User: The target is a FecR protein domain-containing protein from Desulfuromonadia.

Target sequence: MRNLLTVTLILLTAALLTGMGNLGGTPEGTVPKTDENIRAQLVDRAGVSNELSRFSMDGNVVFEGRRGEGTMSLFFRDLKEVSFGAVSGSDVPADLLLMSGKHVQLKVNKSAIFYGDTGSGAYRIAAGDVTRIVFRK

Starting minibinder: DRARFERDFDRLRQLNSAFVQGGPADDSRRERRRQLRRFRRAYRRAFRSAARVGEDAIDDVDYVYDKFMQFYRAAEAAEARRQ

Co-folded model of the target and the binder:
């Protein structure tokens, strides 16, 4: 009994240490390193607004989406605002307002992740849960 | 089936986010490959559970896979340039 209990405790301790060492490197509280410090306000579907720094889409300062059969990439610095429509299947329609005043319509996979720093901690959200992004200039 | 998919997909996204959010920029090639192996294992699991749910779930899993691999290949290329 004591030997079995001792082995069990050792195995549990080893599993915890192994799990801790394999937490995928960086803790959840880390914001991706980016080429530019993009600032943005992001509003989720619950109506909650967050002011974010080091803003990124999947770790890049580029908004990526599909236009027809092609993929289009636009630098955040060229955007004023993005509005998201209703999720349809795997896609979310996005209306991009460019600094030029033009509008571009793209489809975004709902599982694209936006990252940022709230000042109080790391923030992340899936595109399917976002309604609006306003870039600070 | 959906509950299982949600758990498997959450795990896959967690591994991707950890790698993207600050990953092994300083880490050895060995650690980066370990993260890739762990991610691929999670991908296979998530894909199997997604297949039981439907095509939209498969598309979501494959999106995350494509983004992880894109980031991984960029990290490999950056290291190769330093060598």
């Amino acid at each position: 009994m004591r030997n079995l209990l001792t082995v069990t405790l050792i195995l549990l301790t080893a599993a915890l240490l192994t799990g801790m060492g394999n937490l995928g490197g960086t803790p959840e509280g880390t914001v991706p390193k980016t080429d530019e410090n993009i600032r943005a306000q992001l509003v989720d579907r619950a109506g909650v607004s967050n002011e974010l720094s080091r803003f990124s889409m999947d770790g890049n300062v580029v908004f990526e989406g599909r236009r027809g059969e092609g993929t289009m990439s636009l630098f955040f610095r060229d955007l004023k605002e993005v509005s998201f429509g209703a999720v349809s299947g795997s896609d979310v329609p996005a209306d991009l307002l460019l600094m030029s005043g033009k509008h571009v319509q793209l489809k975004v996979n709902k599982s694209a992740i936006f990252y940022g720093d709230t000042g109080s901690g790391a923030y992340r959200i899936a595109a399917g849960d976002v309604t609006r992004i306003v870039f600070r200039k | 089936d959906r509950a299982r998919f949600e758990r498997d997909f959450d795990r896959l996204r967690q591994l991707n986010s950890a790698f993207v959010q600050g990953g092994p920029a300083d880490d050895s090639r060995r650690e980066r490959r370990r993260q890739l192996r762990r991610f691929r294992r999670a991908y296979r699991r998530a894909f199997r559970s997604a297949a039981r749910v439907g095509e939209d779930a498969i598309d979501d899993v494959d999106y995350v896979y494509d983004k992880f691999m894109q980031f991984y290949r960029a990290a490999e290329a950056a290291e190769a340039r330093r060598q």

Model: Every structure and every gain, loss or tie described here is computed, not measured.

User: Binder S17 hydrogen-bonds to target Y115, while binder Q21 bonds to the target's T30 backbone and touches T30, P32 and Y115. Is the S17→T, Q21→A mutant a weaker or stronger partner?

Model: Much stronger in the prediction, so it becomes the parent. The binder sits differently, with T17 against target Y115, A21 against target T30, and both hydrogen bonds gone. A shorter residue at 21 may let helix 1 settle better, but neither substitution can be credited alone.

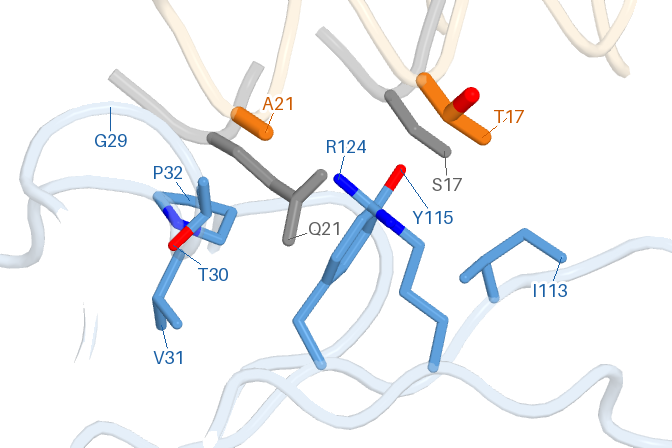
S17→T and Q21→A, with old side chains gray, new ones orange, and target residues including T30, P32 and Y115 blue. Throughout, dashed lines are the polar contacts of just the one model drawn; the text goes by what most predictions agree on, which may be fewer bonds.

User: Binder T17 rests on target Y115, and binder V64 has no steady contact. Would T17→D with V64→F bind better or worse than the parent?

Model: Far worse, by prediction, and no reliable pose emerges. A charge beside the target's aromatic ring could be costly, as could extra bulk at 64.

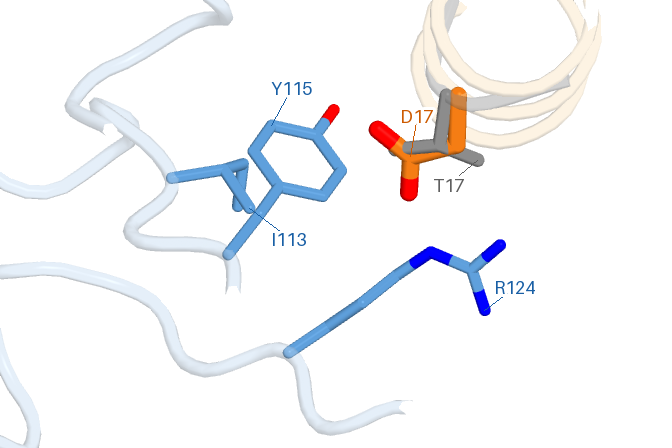
T17→D overlaid on the parent's pose, near target I113, Y115 and R124.

User: Binder R13, in helix 1, makes no lasting contact. What does R13→Q do to affinity?

Model: It raises predicted affinity, and this mutant becomes the parent. Q13 hydrogen-bonds to the target's S111 backbone and lies against I113, while binder F9 gains contact with S111. A shorter, neutral amide probably fits here more easily than arginine.

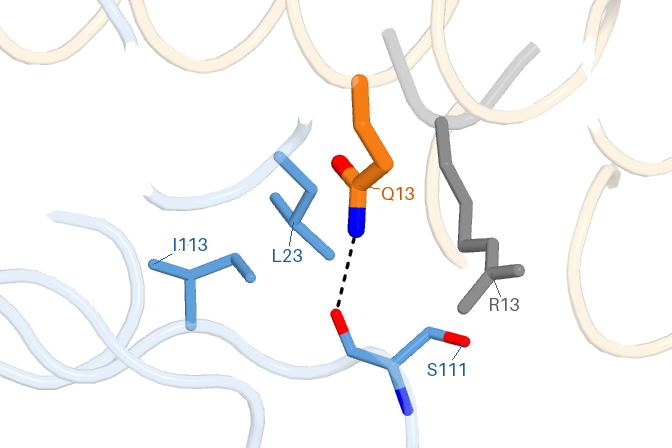
R13→Q beside target S111 and I113.

User: Binder V64, in helix 3, now grazes target S111. Is V64→N better, worse or equivalent?

Model: A worse binder, as modelled. N64 hydrogen-bonds to S111, but the pose moves. Despite some new contacts elsewhere, binder Q13 loses target I113 and binder Y63 loses target S111. The added bond may not repay that lost packing.

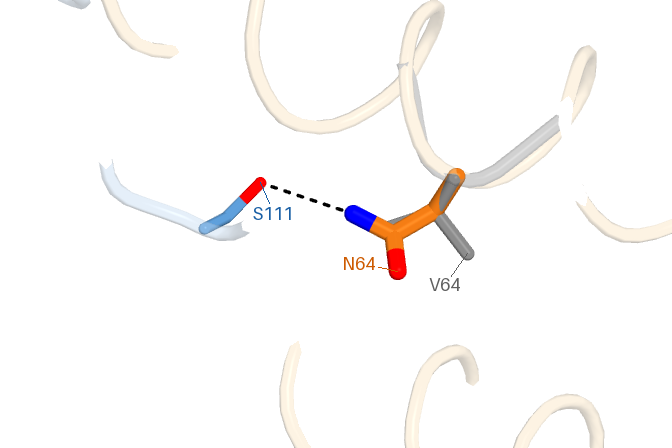
V64→N near target S111, with the parent overlaid on the new pose.

User: Binder F9, in helix 1, leans on target S111. Is the F9→Y mutant a weaker or stronger partner?

Model: Much weaker, the prediction suggests. Y9 hydrogen-bonds to S111, and binder D26 gains a salt bridge with target K33, so the contacts alone don't explain the drop.

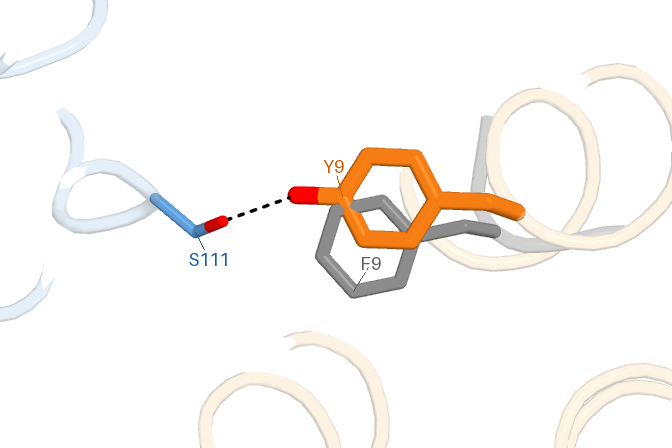
F9→Y beside target S111.

User: Binder A21 touches target T30 and bonds to it through the backbone. Would A21→T bind better or worse?

Model: Neither: predicted binding is about the same, so alanine stays. T21 reaches target T30, V31, P32 and Y115 but lacks the backbone bond, perhaps an even trade.

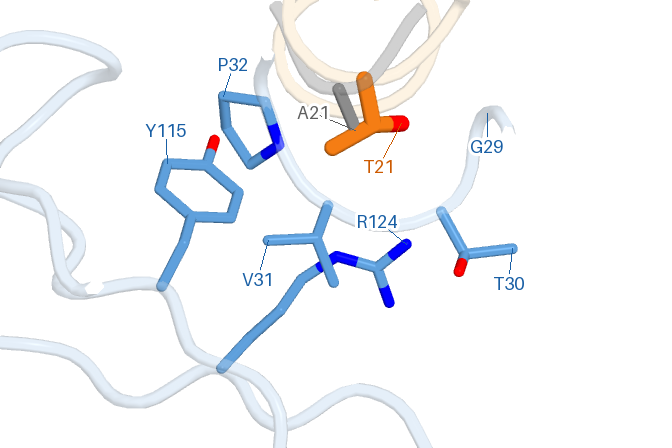
A21→T among target T30, V31, P32 and Y115.

User: What does A21→F, at that same contact with target T30, do to affinity?

Model: It sharply lowers computed affinity and leaves the binder's placement uncertain. The site seems to have room for alanine or threonine, but not a phenyl ring.

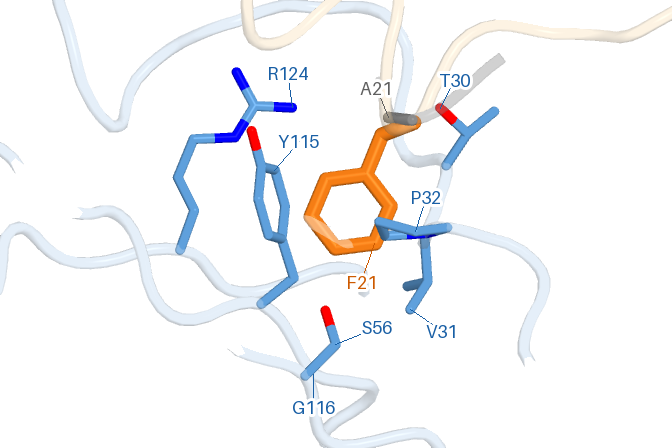
A21→F overlaid on the parent's pose, near target T30, P32 and Y115.

User: Binder F9 contacts target S111, while R11 on the same helix has no regular target partner. Evaluate F9→N with R11→M: better, worse or equivalent?

Model: A far worse binder in the prediction, with no dependable pose. Losing the ring against S111 is a plausible cause, though R11→M may contribute.

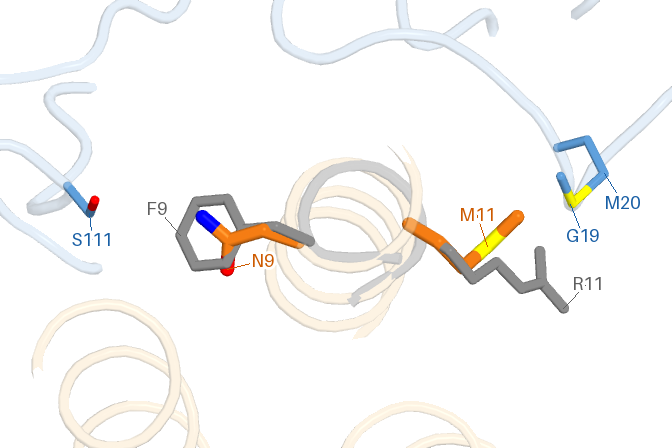
F9→N and R11→M overlaid on the parent's pose, with target G19, M20 and S111.

User: Binder P24 sits in a loop without steady target contact, and D56 in helix 3 touches target G89. Is the P24→L, D56→H mutant weaker or stronger?

Model: Apparently neither, as modelled, and the parent stands. L24 finds no partner, while H56 keeps target G89 and adds a backbone hydrogen bond with S90. Binder A21 also picks up target P32 and Y115, without evident benefit.

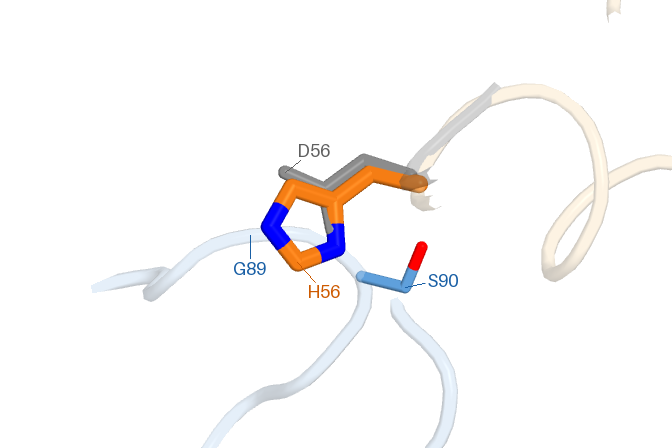
D56→H beside target G89 and S90.

User: Binder F71, in helix 3, lies against target G59. Would F71→Q bind better or worse?

Model: Better, by prediction, and it joins T17, A21 and Q13 in the parent. Q71 hydrogen-bonds to the target's D58 backbone and to N60. An amide likely suits this polar loop better than a rigid, bulky ring.

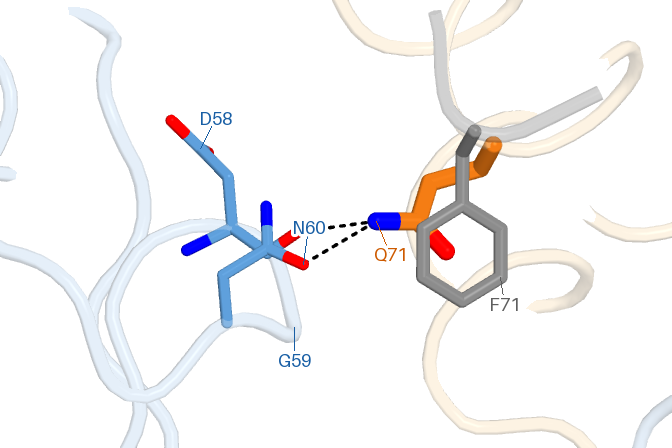
F71→Q beside target D58, G59 and N60.

User: Binder Q70 brushes target N60 and E64, and binder Q71 makes those two bonds. What do Q70→S and Q71→M together do to affinity?

Model: Predicted affinity holds steady, so both glutamines stay. S70 has no stable contact, and M71 rests on target G59. The bonds at 71 thus look dispensable, at least in this pairing; flexibility may be what glutamine and methionine offer over phenylalanine.

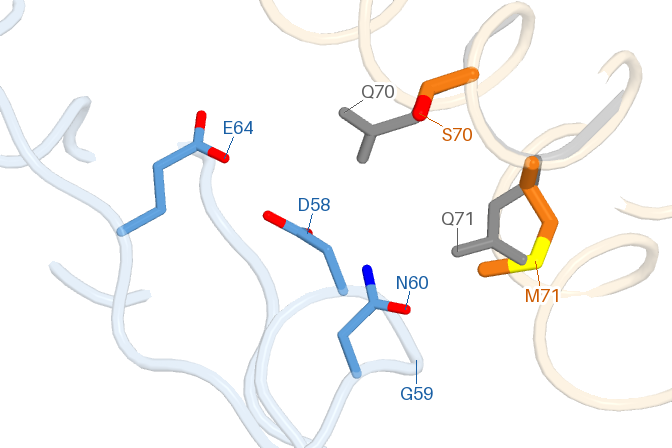
Q70→S and Q71→M near target D58, G59, N60 and E64.

User: Binder V64 only skims target S111. Is V64→F alone better, worse or equivalent?

Model: A far worse binder, as computed. F64 reaches target I113, while binder Q13 loses both I113 and its bond to the target's S111 backbone, and binder T17 loses target R124. The ring appears to displace Q13. This substitution could also account for the earlier drop when paired with T17→D.

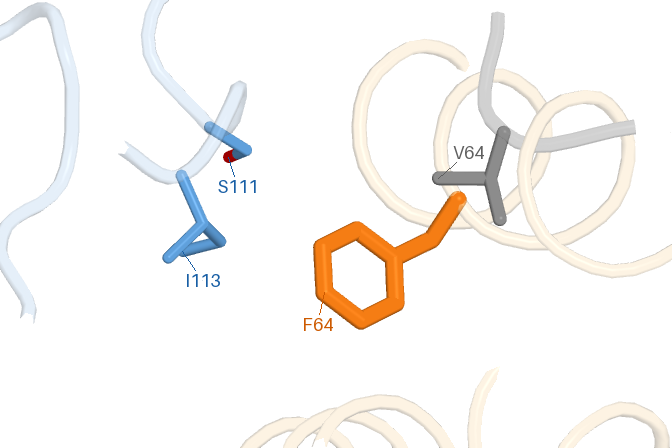
V64→F near target S111 and I113.

User: Binder Y63, in helix 3, hydrogen-bonds to target D58 and nestles against D58, N109, S111 and A112. Is the Y63→L mutant a weaker or stronger partner?

Model: It is predicted to be much weaker, with no trustworthy pose. Leucine lacks both the hydroxyl and the broad ring, so it probably cannot bridge these two stretches of the target.

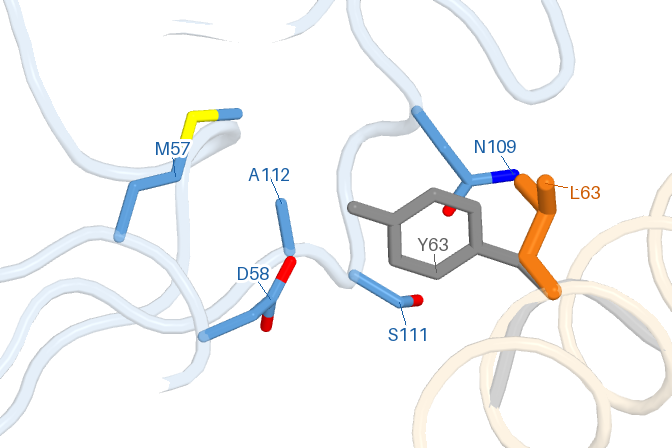
Y63→L overlaid on the parent's pose, near target D58, N109, S111 and A112.

User: Binder G22 is a loop residue with no consistent target contact. Would G22→N bind better or worse?

Model: About the same in the prediction, so glycine stays. N22 also remains free of steady contacts, which may explain the tie, although binder D26 gains a salt bridge with target K33.

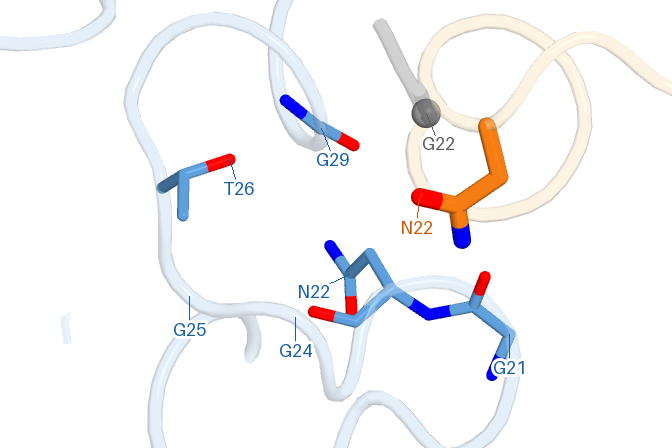
G22→N with target G24, G25, T26 and G29.

User: Binder D56 sits against target G89. What does D56→Y do to affinity?

Model: It greatly lowers expected affinity, and no convincing pose remains. Since histidine is tolerated alongside P24→L, losing the charge is an unlikely cause. Tyrosine may simply be too large beside this target loop.

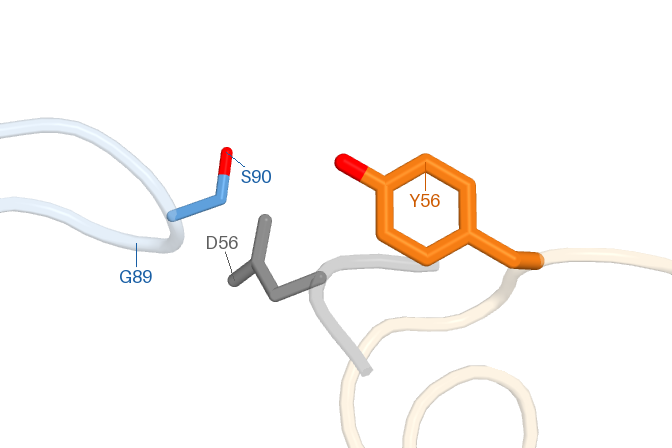
D56→Y overlaid on the parent's pose, beside target G89 and S90.

User: Binder D60, in helix 3, lies against target K110 and forms a salt bridge with it. Evaluate D60→E: better, worse or equivalent?

Model: Equivalent, as modelled, and aspartate stays. E60 keeps the bridge and adds packing and a hydrogen bond with target S111. The shared negative charge seems to matter more than the extra reach.

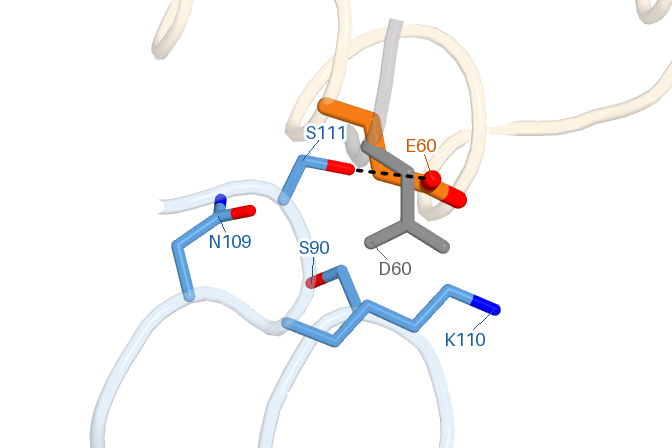
D60→E beside target K110 and S111.

User: Binder V20, in helix 1, presses on target P32 and Y115, and binder Q71 bonds to target D58 and N60. Is the V20→I, Q71→K mutant weaker or stronger?

Model: Much weaker, the prediction indicates. I20 makes only glancing contacts, K71 holds none steadily, and binder Q13 loses target I113, though binder T17 gains a bond to target Y115. Both helices seem to lose grip, and the blame can't be divided.

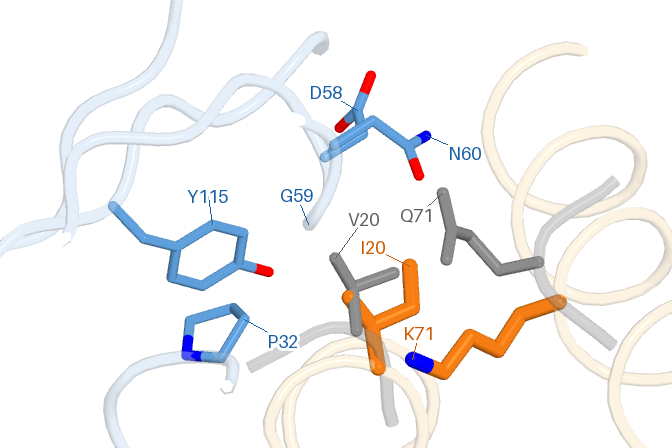
V20→I and Q71→K near target P32, D58, N60 and Y115.

User: Binder K67, in helix 3, runs along target D58 and forms a salt bridge with target E64. Would K67→L bind better or worse?

Model: Far worse, by prediction, with no well-defined pose. Leucine removes the positive charge and puts a hydrophobic group beside two acidic residues, a likely mismatch.

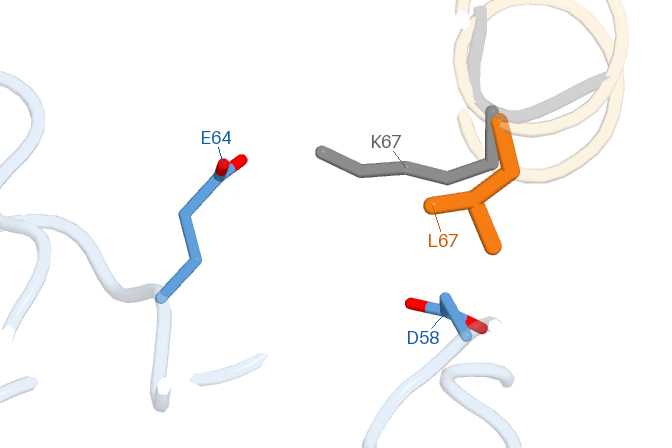
K67→L overlaid on the parent's pose, near target D58 and E64.

User: Which design is best overall?

Model: The one carrying R13→Q, S17→T, Q21→A and F71→Q. It is predicted to bind far better than the start, with a confidently modelled interface.

Final sequence: DRARFERDFDRLQQLNTAFVAGGPADDSRRERRRQLRRFRRAYRRAFRSAARVGEDAIDDVDYVYDKFMQQYRAAEAAEARRQ

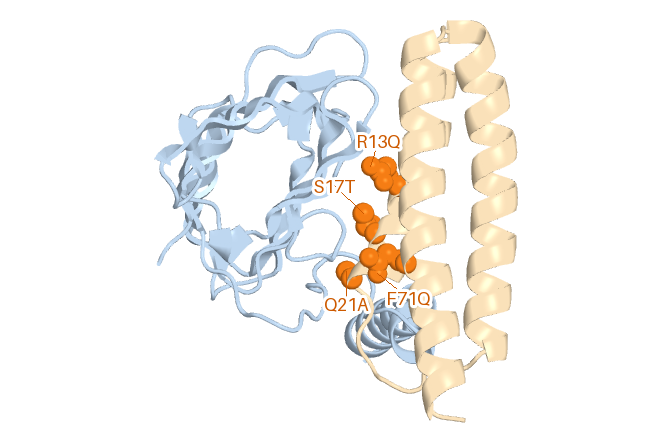
The final complex, with the target pale blue, the binder pale orange and the substituted side chains as orange spheres.

User: What does this target want from a binder?

Model: The predictions favor an interface carried by helices 1 and 3. On helix 1, they favor phenylalanine at 9 against target S111, and a neutral amide at 13 reaching the target's S111 backbone and I113. Compact residues follow: threonine at 17 on target Y115 and R124, valine at 20 on target P32 and Y115, and alanine or threonine at 21 along target T30 to P32. The preferences at 17 and 20 rest only on paired substitutions.

On helix 3, they favor an acid at 60 for target K110, tyrosine at 63 spanning target D58 and the stretch around S111, and a positive charge at 67 for target E64. Position 64 does best with a small, nonpolar valine, and 71 with a flexible, uncharged side chain beside the target's D58 to N60 loop.

They disfavor large rings at 21, 56 and 64, asparagine at 64, tyrosine at 9, and leucine at 63 or 67. An extra hydrogen bond is no guarantee of better predicted binding, especially when it costs existing packing.